Editing a minibinder against an actinomycete GAF domain-containing protein

The starting design was a 67-residue minibinder modelled with two of its helices against the target, a GAF domain-containing protein from Actinomycetes. All structures here were computed, and every change in binding is a prediction rather than a measurement.

Target sequence: MRTLEPLYPRDDGDQIRRALLTLLRGTGLPVAFGGMVQPGGPPRMTITELAGTSTAALRGLAINAGAGLGGKALALGLPLRVDDYPEARSISHEYDGPVAAEGLRSVVAVPIVVRREVRAVLYGAVRQRLALGDRLVAAAVNAGRELERRLTDRDAARPRSPPCGRPPPTRGQRPRRGPGLRVPPDRT

Starting binder: METAEDIILEILLYLNDPGFLNDEEEMKIYAEIREIVRKNGMPTPEILRALRELKKRVKKEYDEKKQ

The two are predicted to dock like this:
Amino acid sequence: MRTLEPLYPRDDGDQIRRALLTLLRGTGLPVAFGGMVQPGGPPRMTITELAGTSTAALRGLAINAGAGLGGKALALGLPLRVDDYPEARSISHEYDGPVAAEGLRSVVAVPIVVRREVRAVLYGAVRQRLALGDRLVAAAVNAGRELERRLTDRDAARPRSPPCGRPPPTRGQRPRRGPGLRVPPDRT
Amino acid sequence: METAEDIILEILLYLNDPGFLNDEEEMKIYAEIREIVRKNGMPTPEILRALRELKKRVKKEYDEKKQ
């Protein structure tokens, strides 16, 4: 039997799951989830990995750029947090069903950026309203560093591709934003 | 002390009103925020100033549209 040196990651899911476990350990949060951003299309990611969840409600959820907390993190390329997801006014609420099914309140979303593109989004969450402080967010960002490094190394190992052109517009498939149903977010 | 995140979140309050901007306009604001925060060589106070100016512009446009 030959031992083969892997030329590719064995499973993107395994890479995401390892980062989620690091996130749980580093932040102390009880829930983490995330997935890879789809290549070549409008920016969109699918939540494929769950840790510490009570249901599968988040699995398979498609997150469009600009939609919800993770979609804004995807669009901005910056980590974002809310202390009370159902009440937050800084995000849209297309995904409230699955969030409520898991009882999530405080949530942080961390985009994994490689060569100026978001390649994955990781989330950490808790079922209580808590002020997610700067140290916790830094720990969540740190949890994604190994994944970022692995994706960077994977890109460097590939033959160079022709330039892809500009990122596609984020038109069309976004869930509708609710008409004026806003609740003031708690801010910290 | 006001942070870049604080300013960004206030901009997001305006963008989250569906009667304000269409998707393309919204994505342009996200791109502006990204470029301000990622500019190398700009000192931190200059980044904050640029974000505050963007917030003022967005708020002005929002207030005009809501009249």

On the binder's first helix, Leu12 rested on the target's Lys72, Leu76 and Ser90. Leu13 and Asn16 met the target loop running from Arg89 to Ser92, and Glu5 formed a salt bridge with the target's Arg81. On the second helix, Met27 touched the target's Ala65, while Tyr30, Ile33 and Arg34 gathered around its Leu76 and Val37 lay on its Leu78. Each candidate was made from, and compared with, the best design so far, called the template.

1. R34W was strongly disfavored by the calculation. The binder's Arg34 had leaned on the target's Leu76 and hydrogen-bonded to the backbone of Ala75. With tryptophan, no reliable binding position emerged. A rigid double ring probably could not match the way arginine lays a flexible chain along a leucine while reaching a backbone oxygen with its tip.

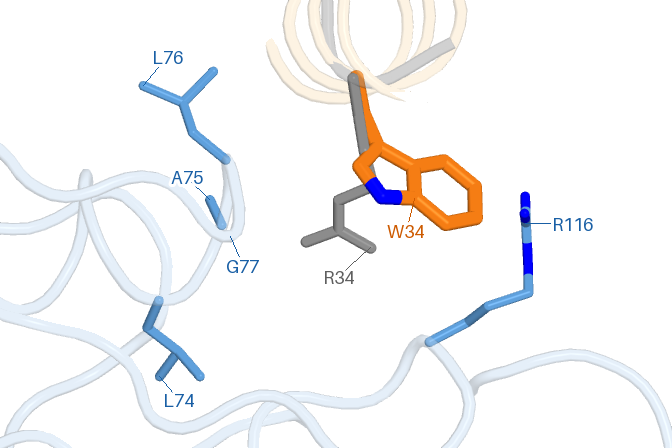
R34W laid onto the template's pose near the target's Ala75, Leu76 and Arg116, with the old side chain gray, the new one orange and target residues blue. In every panel, a dashed line is a polar contact in that particular model; the text goes by what most predictions agree on, which may be fewer bonds.

2. R34P was predicted to be highly deleterious, and the binder could not be placed with confidence. Proline offered neither the reach nor the hydrogen-bond donors that Arg34 had brought to the target's Ala75 and Leu76. It also lacks the backbone NH that a helix needs, so it may have distorted the second helix.

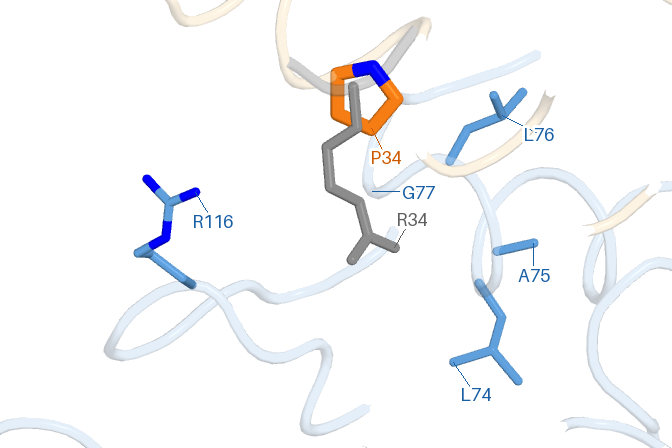
R34P laid onto the template's pose beside the target's Ala75, Leu76 and Gly77.

3. The calculation disfavored E26Y. The binder's Glu26 had only grazed the target's Gly66 and Lys72, whereas the tyrosine lay against Pro42 and Pro43, with the binder in a different pose. Aromatic rings often stack well on proline, but this contact brought no net gain. Losing a negative charge near Lys72 may have contributed.

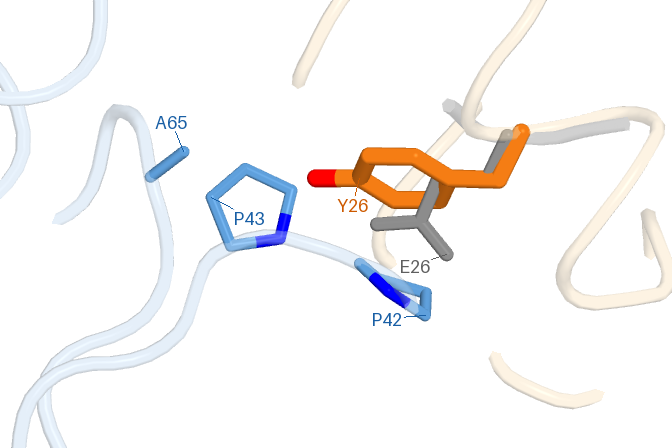
E26Y with the target's Pro42, Pro43 and Ala65, the old binder laid onto the new pose.

4. D23S was predicted to be neutral. Neither aspartate nor serine held a lasting contact with the target from this spot on the second helix. The binder moved somewhat, but exchanging one small polar residue for another here made no evident difference, and the template kept Asp23.

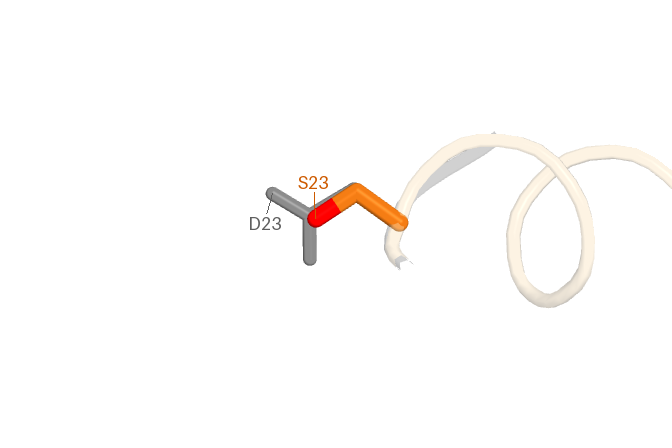
D23S with the old binder laid onto the new pose and no target residue near enough to draw.

5. N16Y came out as strongly disfavored. The binder's Asn16 had nestled against the target's Ile91 and Ser92 and hydrogen-bonded to the backbone of Arg89, Ile91 and Ser92. The tyrosine variant had no dependable pose. Its ring was probably too bulky, and its hydroxyl too far out, to replace a compact polar group against that loop.

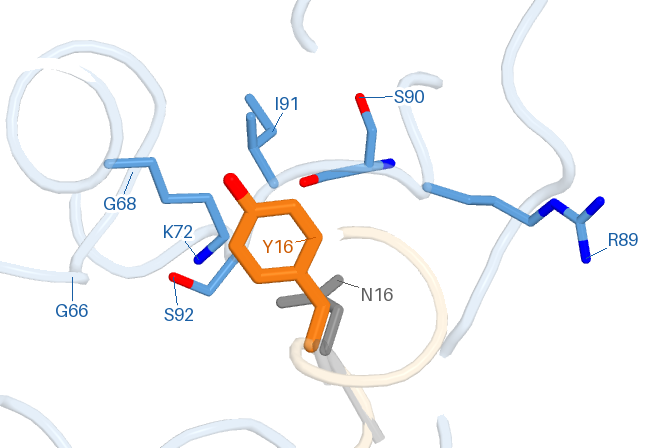
N16Y laid onto the template's pose near the target's Lys72 and Arg89 to Ser92.

6. For D17N, the calculation showed essentially no change. The binder's Asp17 sat in the loop after the first helix without a persistent target contact, and asparagine made none either. Removing the charge while preserving the shape seemed to matter little, and the edit was not kept.

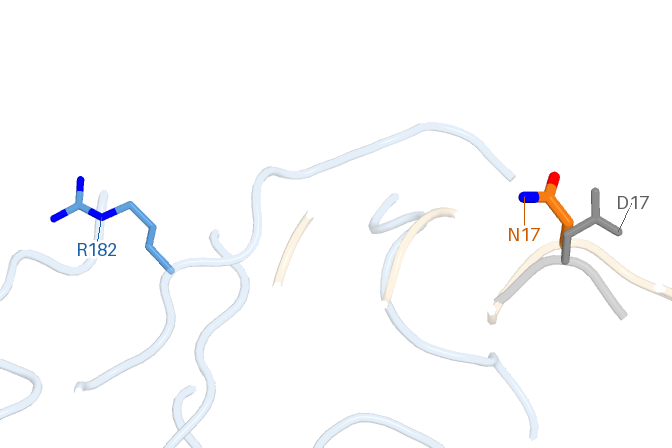
Close-up of D17N with the target's Arg182.

7. E24Q was favored by the calculation, and this candidate became the template. Neither Glu24 nor Gln24, on the binder's second helix, touched the target consistently, so direct contacts did not explain the gain. The edit removed a negative charge, and the binder settled into a shifted position. In the new template, Arg34 hydrogen-bonded to the backbone of the target's Arg116 instead of Ala75, and Tyr30 hydrogen-bonded to its Lys72.

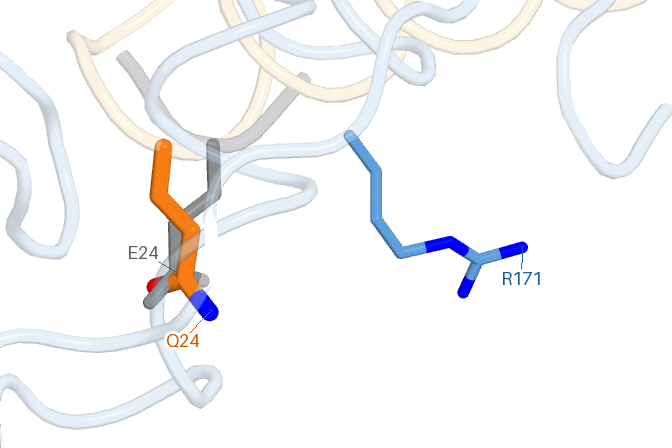
Close-up of E24Q with the target's Arg171.

8. I8F was predicted to be very deleterious. Ile8, on the binder's first helix, had made only glancing contact with the target's Leu76 and Leu78. A larger hydrophobic residue might seem a natural partner for two leucines, yet phenylalanine left the binder without a trustworthy placement. The site may have depended on isoleucine's particular shape, possibly for the packing of the binder's own helices.

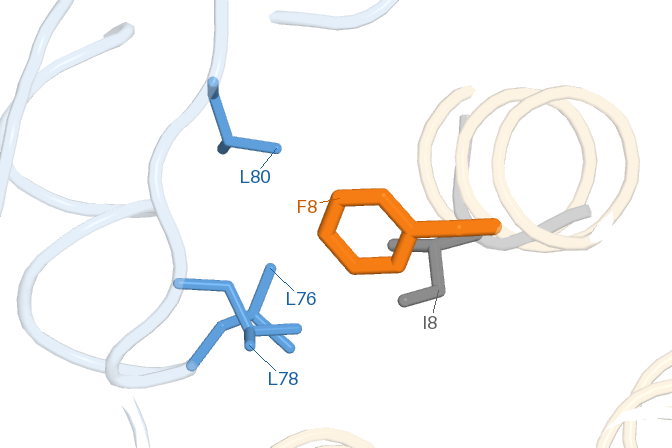
I8F laid onto the template's pose beside the target's Leu76, Leu78 and Leu80.

9. The calculation strongly disfavored R34E. The template's Arg34 lay on the target's Leu76 and bonded to the backbone of Arg116, and with glutamate no convincing complex formed. An acid near a target arginine can look attractive, but the existing bond was to the backbone. Glutamate is shorter and cannot donate a hydrogen bond to a carbonyl, which plausibly accounted for the loss.

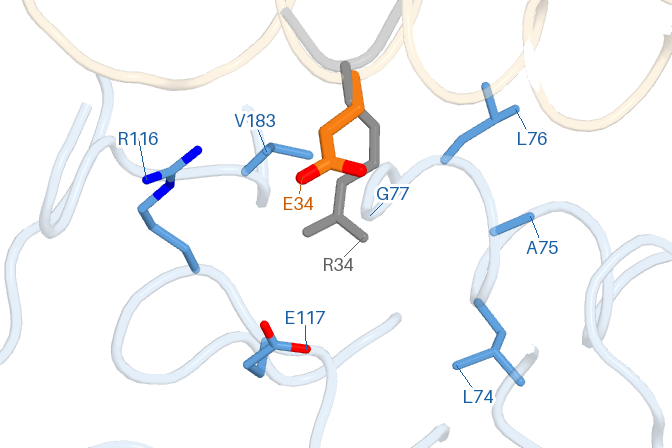
R34E laid onto the template's pose near the target's Leu76, Arg116 and Glu117.

10. L13Q and R34D together were predicted to be highly deleterious, leaving the pose uncertain. Glutamine put a polar amide where the binder's Leu13 had rested on the target's Arg89 and Ser90. Aspartate replaced the long Arg34, which had reached Leu76 and the Arg116 backbone. The earlier replacements at 34 made R34D a sufficient suspect, so this candidate said little about glutamine at 13.

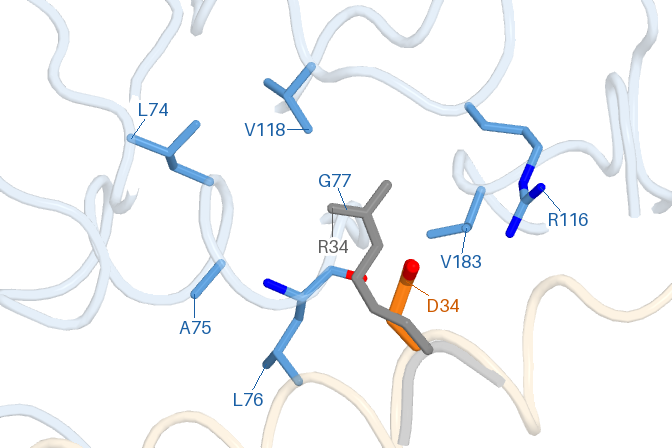
R34D laid onto the template's pose near the target's Leu76, Arg116 and Val118.

11. E26Q was disfavored. The binder's Glu26 had brushed the target's Gly66 and Lys72, while glutamine kept no regular contact and the pose shifted. The two side chains are nearly the same size, so this result, together with E26Y, suggested that the negative charge was useful, perhaps through a loose attraction to Lys72.

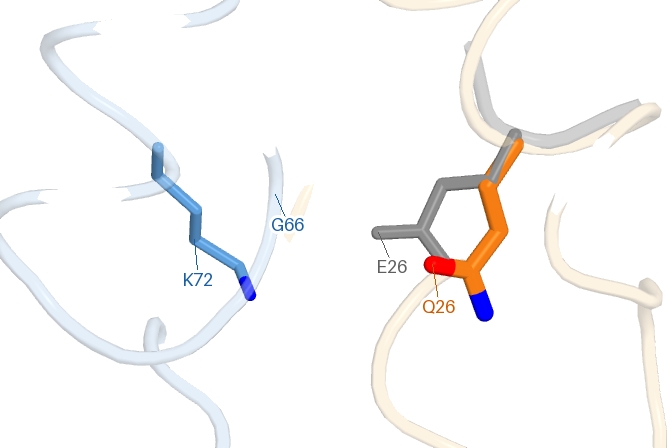
Close-up of E26Q with the target's Gly66 and Lys72.

12. N16L was predicted to carry a large penalty, and no well-defined pose was found. Leucine is close to asparagine in size, but its side chain could make none of the hydrogen bonds that the binder's Asn16 had formed with the target's Arg89, Ile91 and Ser92. That pointed to a need for a well-placed polar group against this backbone.

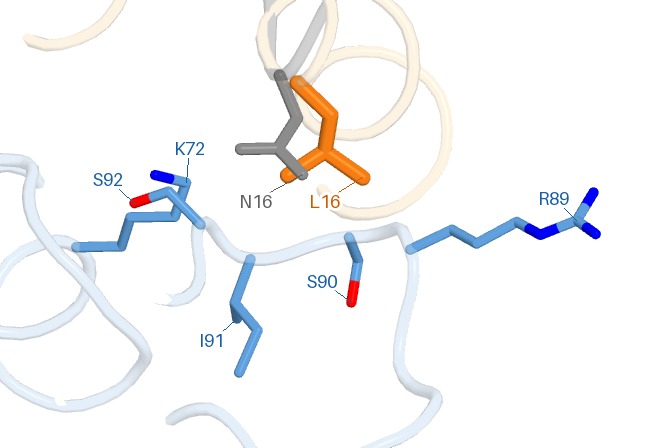
N16L laid onto the template's pose beside the target's Lys72 and Arg89 to Ser92.

13. I33V was predicted to be deleterious. The binder's Ile33 had pressed against the target's Leu76, and valine still did so, with a shift in pose. Being one carbon smaller, valine probably filled the space less snugly, although the contact itself survived.

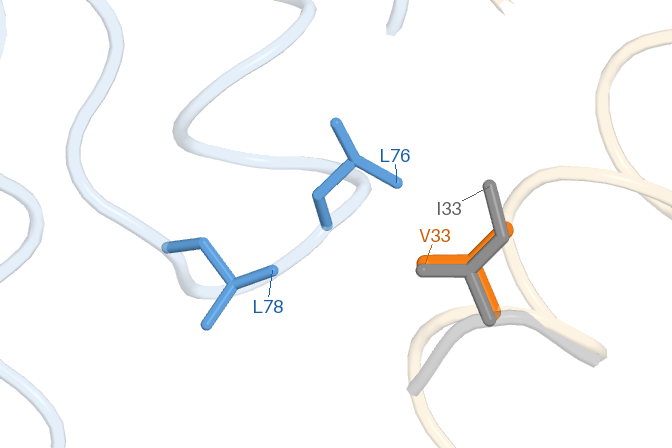
Close-up of I33V with the target's Leu76 and Leu78.

14. The pair L12S and Y30L was heavily disfavored by the calculation, with no credible placement of the binder. Its Leu12 had covered the target's Lys72, Leu76 and Ser90, while Tyr30 had spanned Gly66, Lys72, Ala75 and Leu76 and hydrogen-bonded to Lys72. Serine gave up hydrophobic bulk, and leucine gave up both ring and hydroxyl. Either loss could have been responsible.

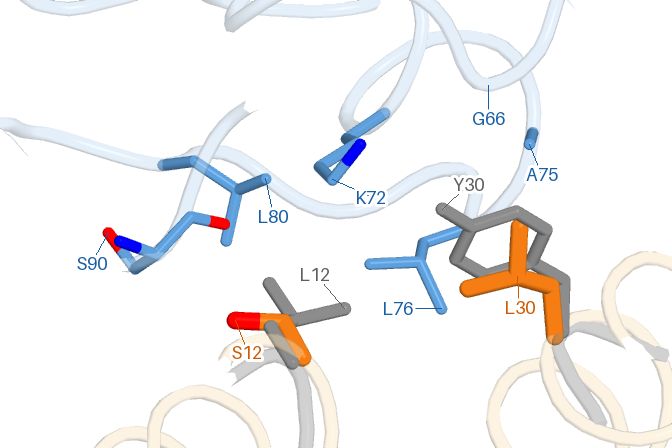
Y30L and L12S laid onto the template's pose near the target's Gly66, Lys72, Ala75, Leu76 and Ser90.

15. E5R made no appreciable difference to the calculation and was not carried forward. The binder's Glu5 had formed a salt bridge with the target's Arg81 but also sat near the like-charged Asp134. In a shifted pose, Arg5 lay against Arg81 despite their shared charge. That packing and the relief of repulsion from Asp134 may have offset the lost bridge, or the bridge may have been worth little.

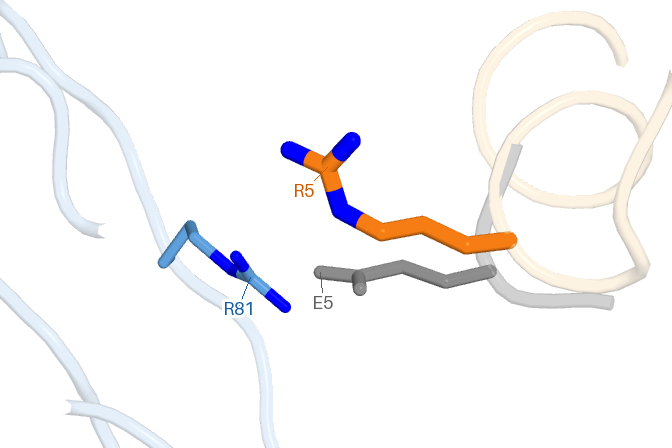
Close-up of E5R with the target's Arg81.

16. Combining I8L with R38K was predicted to be strongly deleterious, and the binder shifted. Ile8 had lightly touched the target's Leu76 and Leu78, whereas Leu8 grazed only Leu78. The binder's Arg38 had packed against the target's Arg116, while lysine kept the like charge nearby without that packing. Flat arginine tips can stack in a way lysine cannot, but these small contact changes did not fully explain so large a drop or show which edit caused it.

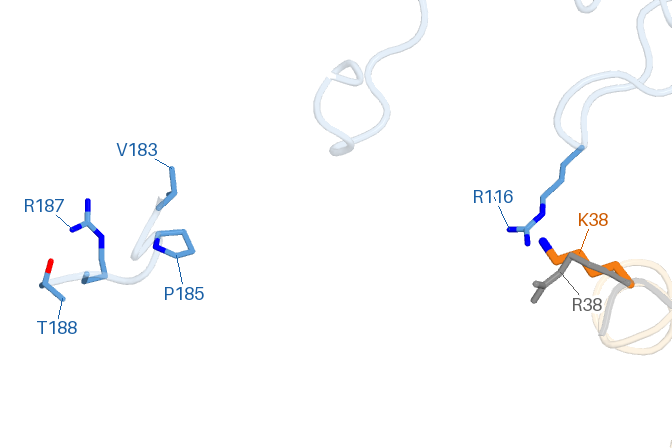
Close-up of R38K with the target's Arg116, Val183 and Pro185.

17. L13I with N16E was predicted to be beneficial, and the pair entered the template. The binder's Ile13 rested on the target's Arg89 and Ser90, as leucine had. In a shifted pose, Glu16 gave up the backbone bonds to Arg89 and Ile91 but kept the one to Ser92 and still lay against Ile91 and Ser92. It also reached Lys72, packing on it and forming a salt bridge. That bridge was a plausible source of the gain, although neither edit was tested alone.

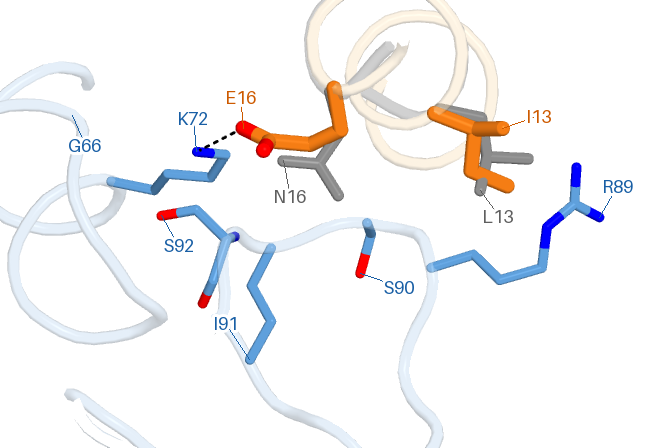
Close-up of N16E and L13I with the target's Lys72 and Arg89 to Ser92.

The best design overall was candidate 17, carrying L13I, N16E and E24Q. The calculation favored it over the start by a large margin and modelled its interface with confidence. That interface also included a salt bridge between the binder's Glu35 and the target's Arg116.

Final binder: METAEDIILEILIYLEDPGFLNDQEEMKIYAEIREIVRKNGMPTPEILRALRELKKRVKKEYDEKKQ

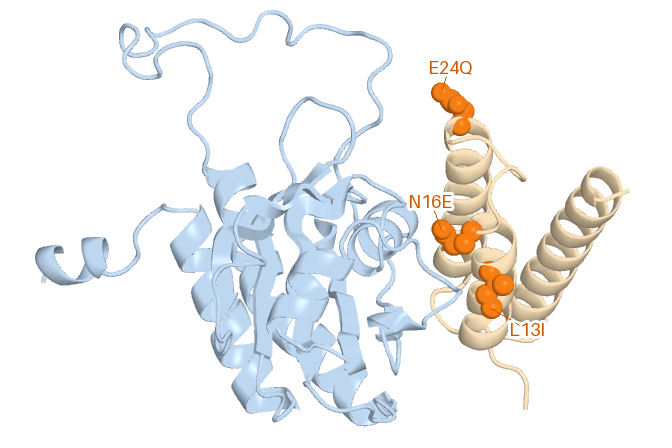
The whole final complex, with the target pale blue, the binder pale orange and the side chains changed by L13I, N16E and E24Q as orange spheres.

The predictions favored a binder that closely covered the target's Leu76 and its neighbors, using Leu12, Tyr30, Ile33 and Arg34. Isoleucine did better than valine at 33, and arginine, long and able to donate hydrogen bonds, did better than every alternative tried at 34. Leu12 and Tyr30 were tested only together, while the binder's Met27 and Val37 made contacts that were never probed.

Around the target's Lys72 and its Arg89 to Ser92 loop, the predictions favored a hydrophobic leucine or isoleucine at binder position 13 and a polar side chain at 16 that could bond to the backbone. Glutamate there, paired with Ile13, did best. They also favored keeping Glu26 and using glutamine at 24, though contacts left the latter unexplained. Positions 5, 17 and 23 tolerated the one edit each received.

The calculation argued against tyrosine or leucine at 16, tryptophan, proline or an acid at 34, phenylalanine at 8, and removing the charge at 26. It also disfavored shrinking Leu12 and Tyr30 together, and even the conservative-looking pair I8L and R38K.